Antibody recognition of a DUF2007 domain-containing protein

The site on this DUF2007 domain-containing protein from Bacteroidota poses a problem of mixed chemistry. Its helices expose leucine, alanine, valine and phenylalanine among polar and charged neighbours, and its chain ends in a run of acidic residues. A binder must cover the nonpolar surface while compensating polar groups for the water they lose. Here the binder is an antibody Fv. All structures and binding changes described are computed predictions, not experimental observations.

Target sequence: MKEDWVKVFESREILKTKLVEDALKQQGVESHILERPDSAIPSLGAATLYAPQDKAQKALEIIRTIDFSAVEED

Starting Fv: VH: QVQLVQSGAEVKKPGASVKVSCKASGYIMNHDVFHWVRQAPGQGLEWMGRILLLGNDTKYAPRLQDRVTMTRDTSTSTVYMELSSLRSEDTAVYYCARHGLIPSDYYWGQGTTVTVSS VL: DVVMTQSPLSLPVTLGQPASISCKSSQSVVYTNGINLLHWFQQRPGQSPRRLIYKASNRDSGVPDRFSGSGSGTDFTLKISRVEAEDVGVYYCMQRVNARATFGQGTRLEIK

The predicted pose of the binder on its target:
Amino acid sequence: MKEDWVKVFESREILKTKLVEDALKQQGVESHILERPDSAIPSLGAATLYAPQDKAQKALEIIRTIDFSAVEED
Amino acid sequence: QVQLVQSGAEVKKPGASVKVSCKASGYIMNHDVFHWVRQAPGQGLEWMGRILLLGNDTKYAPRLQDRVTMTRDTSTSTVYMELSSLRSEDTAVYYCARHGLIPSDYYWGQGTTVTVSS
Amino acid sequence: DVVMTQSPLSLPVTLGQPASISCKSSQSVVYTNGINLLHWFQQRPGQSPRRLIYKASNRDSGVPDRFSGSGSGTDFTLKISRVEAEDVGVYYCMQRVNARATFGQGTRLEIK
């Protein structure tokens, strides 16, 4: 992993972050998830997605097109 | 490009179960979403639930959640809907529909007629 | 559940004239990003439904420009500027502001 990885997405809902990672992969953009658990208050934890800096603009453009309504809570 | 082909018509007695399949003929992706929607004769569309292929995550309509199960088999590009404890009011055409998270069209299967009669 | 109410339920229209279908939701269908998660579907006689309009006002590919959607929050409208014979069918609005979608009752459009 290169030192030039930047944050492109973050969600408390790990499923959303995993869906974004899969969507980027299908568009040829590699990415990596880092989970930040909060052992005292799990709902404050986050799953953050990183992409290489030279792919970050493409990643952000793809993410802007994603339809997240399918994964929303009730 | 992508076709959804559903299993054939079923005739069931009250109290039985039915399992309808929906096979994608093209490539499917982990971020694809499959919905099941039914339509009783002469009636409107009723959303039954959806399955996300990634994580095998399901959400069901509250009216049906005790009787419906949706599953997947990624090796055959197929999703399933099983409805148990069938009643006459479950007689309907059952549709599967697919969309992805990245902008794409909605694809609908041809429908599967399920008839529940004594 | 978010209840979707359409009006009218039956809509006879003369060929070449405009048609308008209303859809009202019991709750806001505005997602956290400000987008109205309201879609319109057409079901022609004997066919599976197809999506016409997504996110309140965007036409799907292949949908003629005589179809337009508008509205926000809880009140939405589908318009057909000049009805053609091929437009006969039932039209449904659907919300998907969360994972549990709901449909309106449907509006049957007929040529009179």
């Amino acid at each position: 992993m290169k030192e030039d990885w930047v944050k492109v997405f973050e969600s408390r809902e790990i499923l959303k972050t995993k869906l974004v990672e899969d969507a980027l992969k299908q568009q040829g953009v590699e990415s990596h998830i880092l989970e930040r658990p909060d052992s005292a208050i799990p709902s404050l934890g986050a799953a953050t997605l990183y992409a290489p800096q030279d792919k970050a603009q493409k990643a952000l453009e793809i993410i802007r097109t994603i339809d997240f309504s399918a994964v929303e809570e009730d | 490009q992508v076709q959804l082909v559903q299993s054939g018509a079923e005739v069931k007695k009250p109290g039985a179960s039915v399992k309808v399949s929906c096979k994608a003929s093209g490539y499917i992706m982990n971020h694809d979403v499959f919905h099941w929607v039914r339509q009783a004769p002469g009636q409107g569309l009723e959303w039954m639930g959806r399955i996300l292929l990634l994580g095998n995550d399901t959400k069901y309509a509250p009216r049906l959640q005790d009787r419906v199960t949706m599953t997947r088999d990624t090796s055959t590009s197929t999703v399933y809907m099983e409805l148990s404890s069938l009643r006459s009011e479950d007689t309907a055409v059952y549709y599967c529909a697919r969309h992805g998270l990245i902008p794409s069209d909605y694809y609908w299967g041809q429908g599967t007629t399920v008839t529940v009669s004594s | 559940d978010v209840v979707m109410t359409q009006s009218p339920l039956s809509l006879p229209v003369t060929l070449g004239q405009p048609a308008s279908i209303s859809c009202k939701s019991s709750q806001s269908v505005v997602y956290t990003n400000g987008i109205n998660l309201l879609h319109w579907f057409q079901q022609r006689p004997g066919q599976s439904p197809r999506r016409l309009i997504y996110k309140a006002s965007n036409r799907d590919s292949g949908v003629p420009d005589r179809f337009s959607g508008s509205g926000s929050g809880t009140d939405f409208t589908l318009k057909i500027s000049r009805v053609e014979a091929e437009d006969v069918g039932v039209y449904y609005c659907m919300q998907r502001v969360n994972a549990r979608a709901t449909f309106g009752q449907g509006t049957r459009l007929e040529i009179k």

Antibody residues carry the prefix H: or L: for the heavy or light chain, and are numbered sequentially along each chain. Residues without a prefix belong to the target. Each design is made from, and compared with, the best one so far, called the template.

The first design combines H:L101P with L:N98Q, and the predicted binding verdict is unfavorable. In the template, H:Leu101 of CDR-H3 rests against Leu19 and Ile66 and forms a main-chain hydrogen bond with Asp67, while L:Asn98 of CDR-L3 only grazes Ser69 and Asp74. The variant cannot be placed reliably. Proline lacks an amide hydrogen and restricts the backbone, so it may disturb the pairing with Asp67, although the glutamine could also contribute.

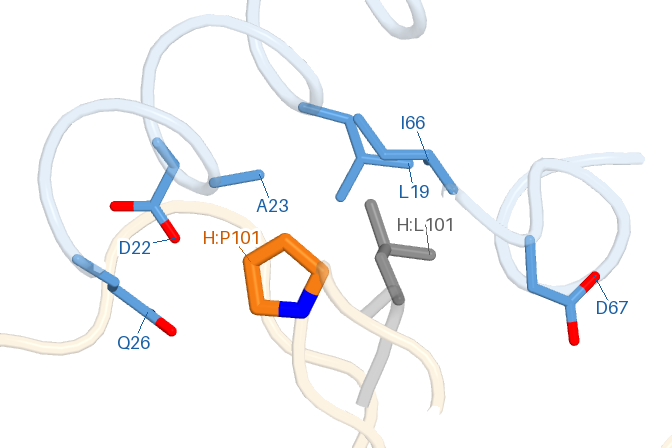
H:L101P near Leu19, Ile66 and Asp67, with the old side chain gray, the new one orange and target residues blue. Only one of the repeated predictions is pictured each time, with dashes for its possible hydrogen bonds; the description keeps to bonds found in a majority of the models.

The H:N30H mutation is predicted to leave affinity about the same. H:Asn30 of CDR-H1 brushes Leu19 and Asp22, whereas histidine hydrogen-bonds to Asp22. Meanwhile H:Val33 loses contact with Ala70, and H:Leu54 with Lys18. These losses may offset the new bond, and the mutation is not kept.

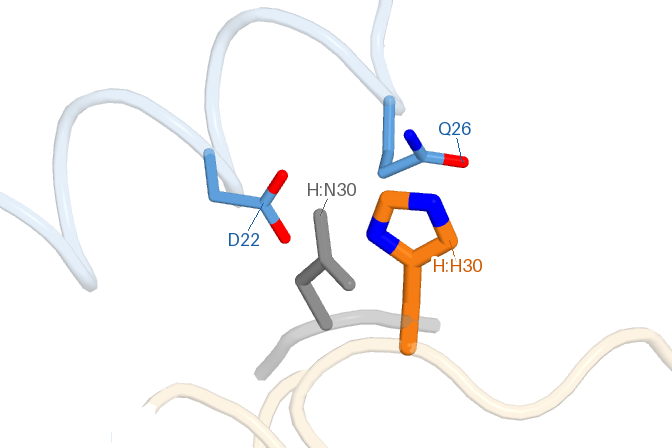
H:N30H beside the target's Asp22 and Gln26.

Together, H:L101W and L:Y31G are expected to weaken the complex. In the template, L:Tyr31 of CDR-L1 lies against Phe68 and Glu72 and hydrogen-bonds to the latter. Glycine removes both ring and hydroxyl, while tryptophan may crowd the space that H:Leu101 fills beside Leu19 and Ile66. Either could be costly, but the new geometry is uncertain.

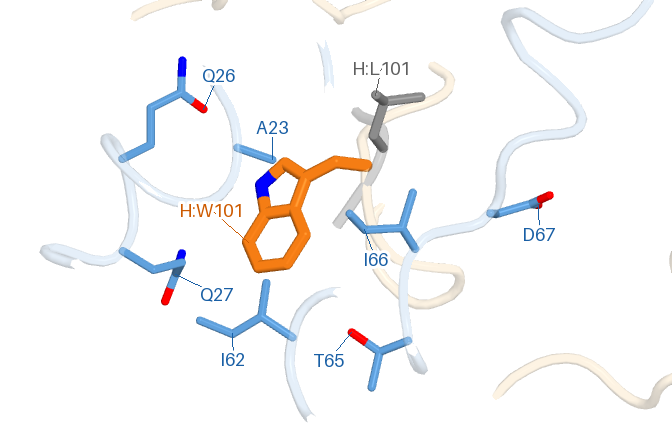
H:L101W with the target's Ala23, Gln26, Ile66 and Asp67.

The likely effect of H:L54D with L:N98R is that modelled binding gets weaker. H:Leu54 of CDR-H2 covers Lys18 and Leu19, and L:Asn98 sits near Asp74. Each new charge might seem to have a partner nearby, yet no dependable structure emerges to show a pairing. The cost of dehydrating a carboxylate beside Leu19 is one plausible explanation.

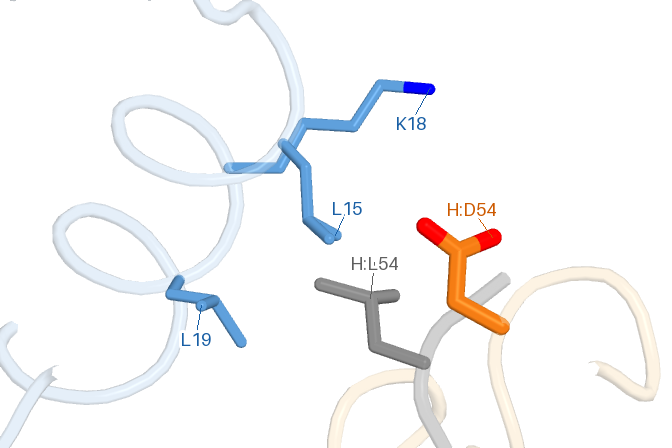
H:L54D with the target's Leu15, Lys18 and Leu19.

For H:Y27F with L:R96K, the computed verdict is neutral, and the template stays. H:Tyr27 of CDR-H1 has no persistent target contact to lose. L:Arg96 of CDR-L3 forms a salt bridge with Asp67 and a hydrogen bond to Ser69. Lysine retains the positive charge, which may suffice, though its placement is unresolved.

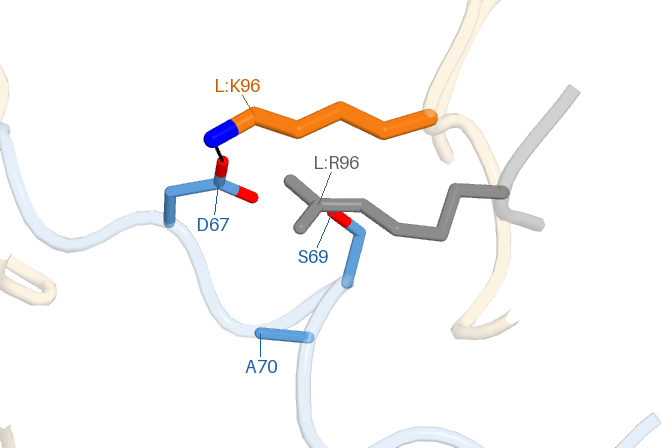
L:R96K near the target's Asp67, Ser69 and Ala70.

The L:R96T and L:R100K mutations compromise predicted affinity. Both CDR-L3 arginines meet carboxylates in the template, L:Arg96 at Asp67 and L:Arg100 at Asp74. Threonine is short and uncharged, while lysine keeps the charge but gives up the broad guanidinium group. Poorer pairing with these acids is a reasonable inference, without a trustworthy structure to confirm it.

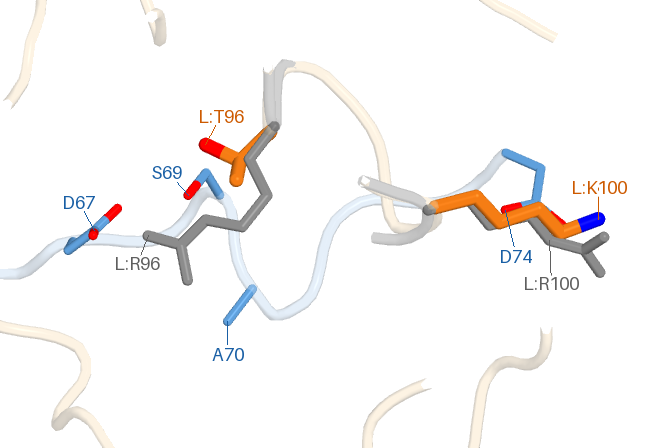
L:R96T and L:R100K laid onto the template's pose, with Asp67, Ser69 and Asp74.

On its own, L:R96K is expected to leave the strength of the complex essentially unchanged. Whether lysine reproduces the bonds to Asp67 and Ser69 remains unclear, but the single mutation suggests that another long cation can serve here. The template keeps arginine.

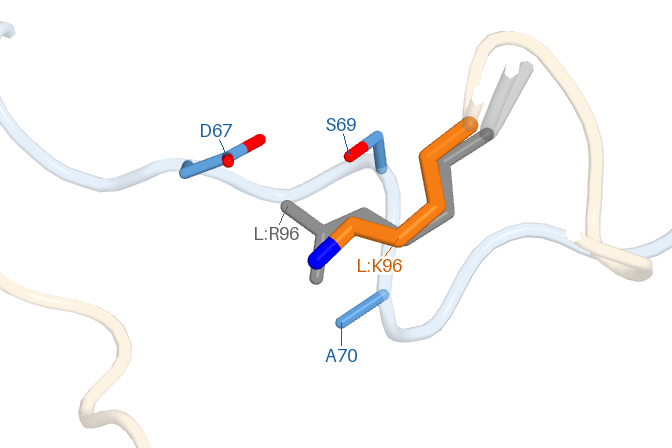
The L:R96K mutation with Asp67, Ser69 and Ala70 of the target.

With H:H31F and H:L52Y, binding is predicted to get weaker. H:His31 of CDR-H1 hydrogen-bonds to Asp22 and leans on Gln26, and H:Leu52 of CDR-H2 nestles among Leu15, Leu19 and Val71. The variant's arrangement is uncertain, but phenylalanine lacks histidine's polar nitrogens, and tyrosine may fit poorly where a branched aliphatic group sat.

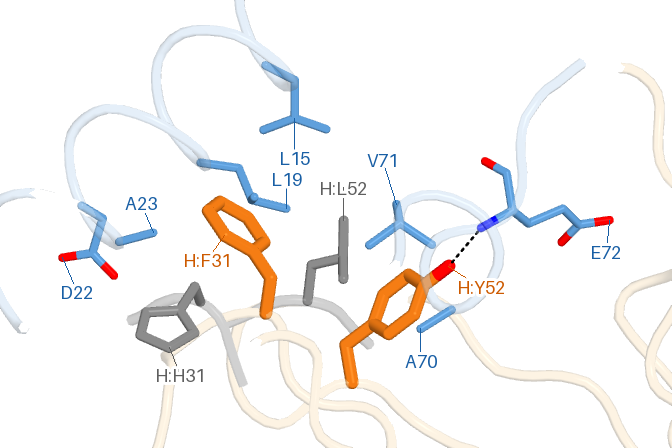
H:H31F and H:L52Y with the target's Leu15, Leu19, Asp22 and Val71.

For H:N30H with H:H31K, the predicted verdict is unfavorable. Since H:N30H alone is neutral, suspicion falls on the lysine or on the combination. The new side chains cannot be located with confidence, but a flexible cation apparently does not replace the fit of H:His31 against Asp22 and Gln26, despite the nearby negative charge.

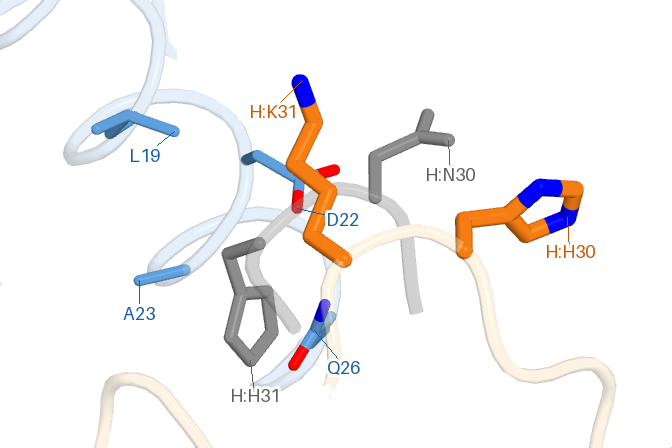
H:N30H and H:H31K beside the target's Leu19, Asp22, Ala23 and Gln26.

The H:R50A and L:L37F mutations lower computed affinity. H:Arg50 of CDR-H2 donates a hydrogen bond to the backbone of Ala70, which an alanine side chain cannot do. L:Leu37 of CDR-L1 scarcely reaches Ser69. The lost bond is a plausible cause, but with no firm structure and both residues changed, the effect of phenylalanine is unknown.

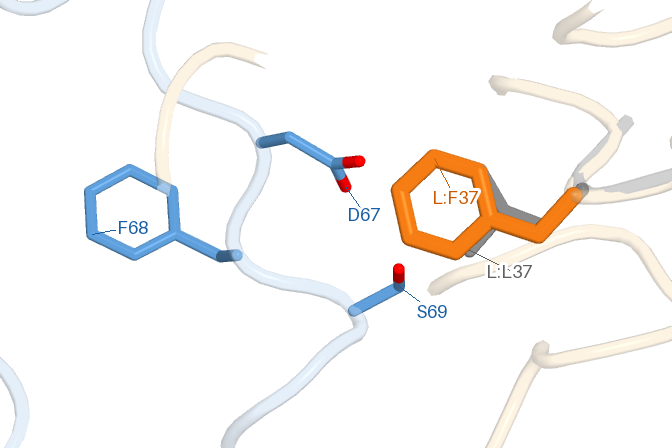
L:L37F superimposed on the template's pose, with Asp67, Phe68 and Ser69.

The pair H:H31T and H:N56A is expected to strengthen the complex. H:Thr31 gives up histidine's hydrogen bonding to Asp22, settles against Asp22 and Ala23, and hydrogen-bonds to Gln26 instead. Elsewhere, H:Val33 loses contact with Ala70. A compact side chain bearing both methyl and hydroxyl groups may suit this partly polar helix face. Neither H:Asn56 nor H:Ala56 in CDR-H2 steadily touches the target, though an indirect contribution is possible. Both mutations enter the template.

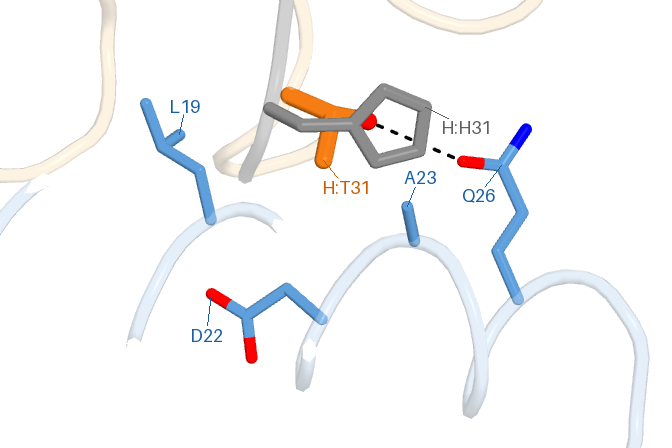
H:H31T with the target's Leu19, Asp22, Ala23 and Gln26.

The predicted effect of H:M29V with H:L52N is that binding gets much weaker. In this template, H:Met29 of CDR-H1 lies against Gln26, and H:Leu52 against Leu19 and Val71. Valine has less reach, and asparagine brings an amide to a hydrocarbon patch. Both could erode packing, although the variant yields no reliable picture.

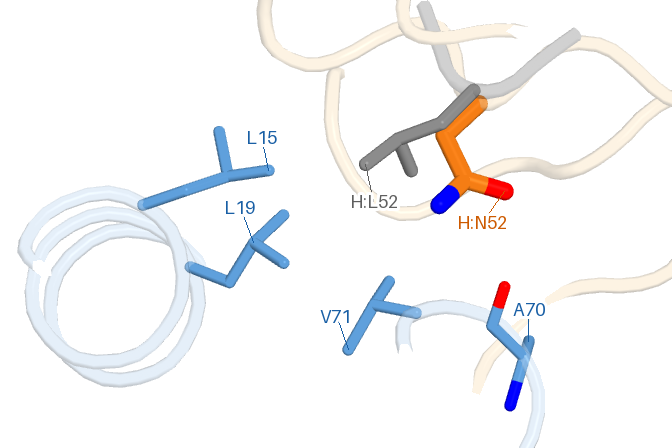
H:L52N laid onto the template's pose, with Leu15, Leu19, Ala70 and Val71.

For H:A56G with L:V97L, the modelled verdict is neutral. H:Gly56, like alanine, makes no lasting contact, and L:Leu97 of CDR-L3 skims Ser69 just as valine does. H:Leu101 gains contact with Val71 to no evident benefit. These peripheral positions seem tolerant of modest changes, and neither mutation is retained.

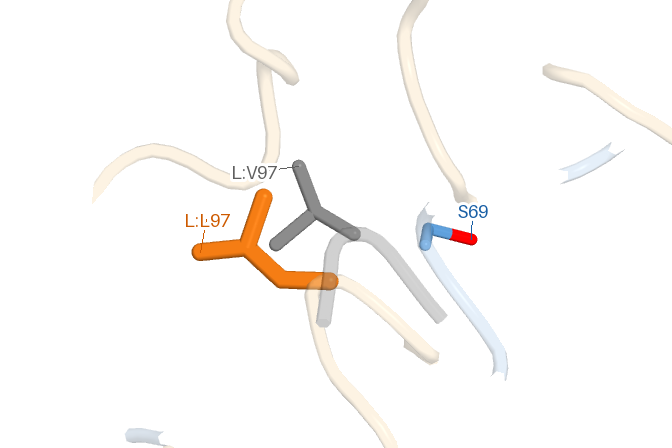
L:V97L next to the target's Ser69.

The H:L54F and L:R96E mutations are predicted to compromise affinity. In the template, H:Leu54 spans Leu15, Lys18 and Leu19, while L:Arg96 bonds to Asp67 and Ser69. The new contacts are undetermined. Glutamate would probably repel Asp67, and the rigid phenyl ring may also fit the helix less well.

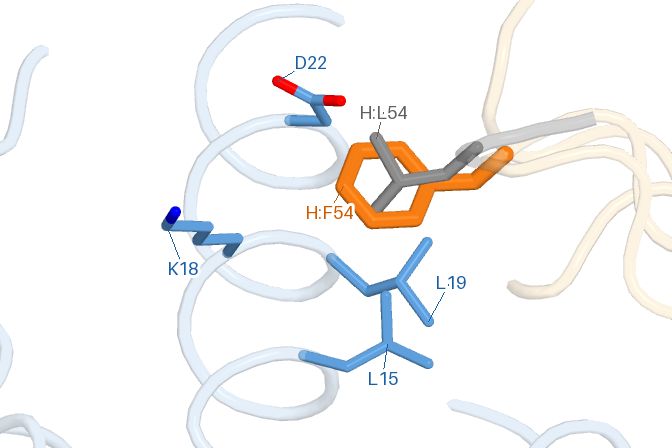
H:L54F with the target's Leu15, Lys18, Leu19 and Asp22.

The single mutation L:L37Y is expected to strengthen the complex greatly. Leucine hardly reaches Asp67 and Ser69, whereas tyrosine presses against both. Contacts also appear between H:Ile102 and Gln26, L:Arg96 and Ala70, and L:Asn98 and Glu72. The longer side chain seems to fill a gap, with a hydroxyl suited to polar surroundings. Because phenylalanine here was accompanied by H:R50A, the roles of ring and hydroxyl cannot be separated. This design becomes the template.

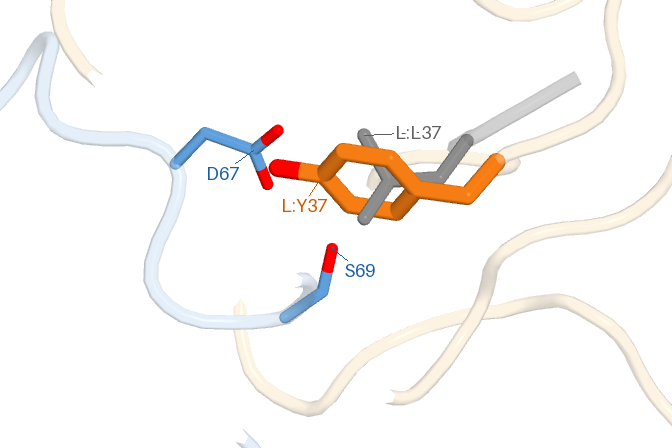
L:L37Y beside the target's Asp67 and Ser69.

With L:Y31N and L:R96L, computed binding gets much weaker. L:Tyr31 covers Phe68, Ser69 and Glu72 and hydrogen-bonds to Glu72, but asparagine holds no steady contact. L:Leu96 preserves the backbone hydrogen bond to Ser69 and the packing against Ala70, yet loses arginine's salt bridge to Asp67 and side-chain bond to Ser69. L:Asn98 also parts from Glu72, while H:Val33 regains Ala70. The light chain's diminished hold on this acidic segment probably explains the decline.

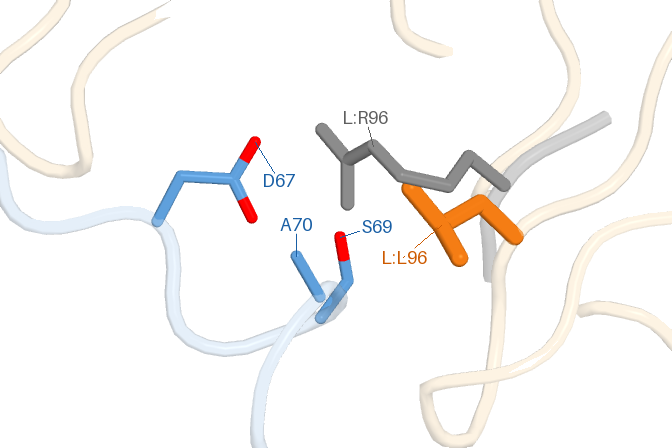
L:R96L with the target's Asp67, Ser69 and Ala70.

For H:R50V with H:H99Y, the predicted verdict is strongly unfavorable. Valine, like alanine earlier, cannot supply the hydrogen bond from H:Arg50 to the Ala70 backbone. H:His99 of CDR-H3 only brushes Asp67, and a larger ring might crowd its neighbours. No credible arrangement is available, and the loss cannot be apportioned between the mutations.

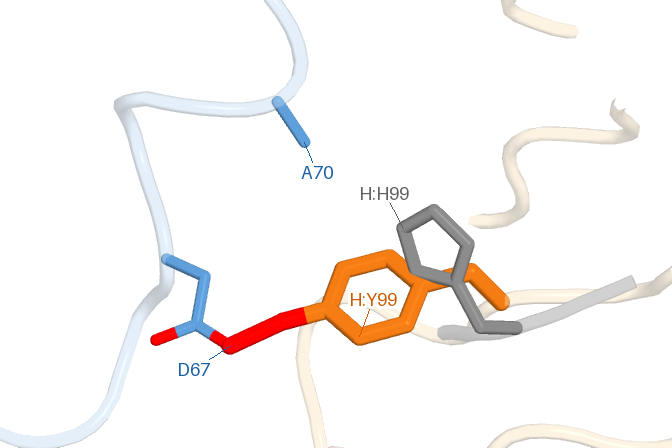
H:H99Y near the target's Asp67 and Ala70.

The H:G100D and H:P103T mutations boost predicted affinity. Neither new CDR-H3 residue touches the target steadily, and the contact of H:Pro103 with Thr65 disappears. H:Leu101 gains Ala70, while H:Ile102 loses Gln26 and Gln27. These contacts do not explain the gain, although replacing glycine and proline could alter the loop's preferred shape. Both mutations are kept.

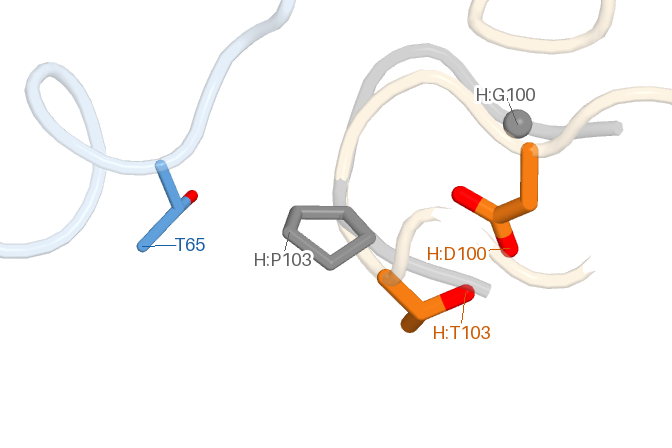
H:G100D and H:P103T with the target's Thr65.

The best design overall thus carries H:H31T, H:N56A, H:G100D, H:P103T and L:L37Y. Its predicted binding is far better than that of the starting Fv, and its interface is modelled with confidence.

Final Fv: VH: QVQLVQSGAEVKKPGASVKVSCKASGYIMNTDVFHWVRQAPGQGLEWMGRILLLGADTKYAPRLQDRVTMTRDTSTSTVYMELSSLRSEDTAVYYCARHDLITSDYYWGQGTTVTVSS VL: DVVMTQSPLSLPVTLGQPASISCKSSQSVVYTNGINYLHWFQQRPGQSPRRLIYKASNRDSGVPDRFSGSGSGTDFTLKISRVEAEDVGVYYCMQRVNARATFGQGTRLEIK

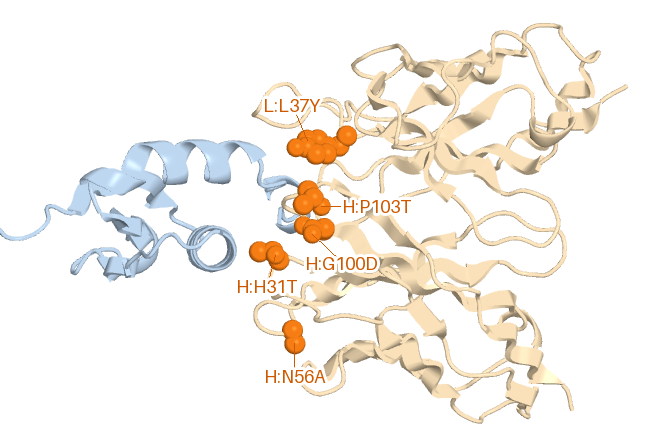
The whole final complex, with the target pale blue, the binder pale orange and side chains that differ from the start as orange spheres.

Against this target, the predictions favor aliphatic packing from the heavy chain along the helix that runs from Leu15 to Gln26. H:Leu52, H:Leu54, H:Leu101 and H:Ile102 together cover Leu15, Leu19 and Ala23, with H:Met29 against Gln26. Small polar residues serve the same helix, H:Asn30 bonding to Asp22 and H:Thr31 to Gln26.

Along the acidic segment from Asp67 to Asp74, they favor tyrosines and long cations. L:Tyr37, the clearest individual gain, lies against Asp67 and Ser69, and L:Tyr31 covers Phe68, Ser69 and Glu72. L:Arg96, for which lysine appears acceptable, pairs with Asp67, H:Lys59 with Glu73, and L:Arg100 with Asp74. The target's backbone is also engaged, by the side chain of H:Arg50 and the main chains of H:Leu101 and L:Ala99.

The cautions rest on paired mutations and are therefore less certain. The predictions disfavor polar or aromatic replacements for H:Leu52 and H:Leu54, proline or tryptophan for H:Leu101, and phenylalanine or lysine where H:Thr31 sits. They likewise argue against shortening H:Arg50 or L:Tyr31, and against removing or reversing the positive charge that faces Asp67.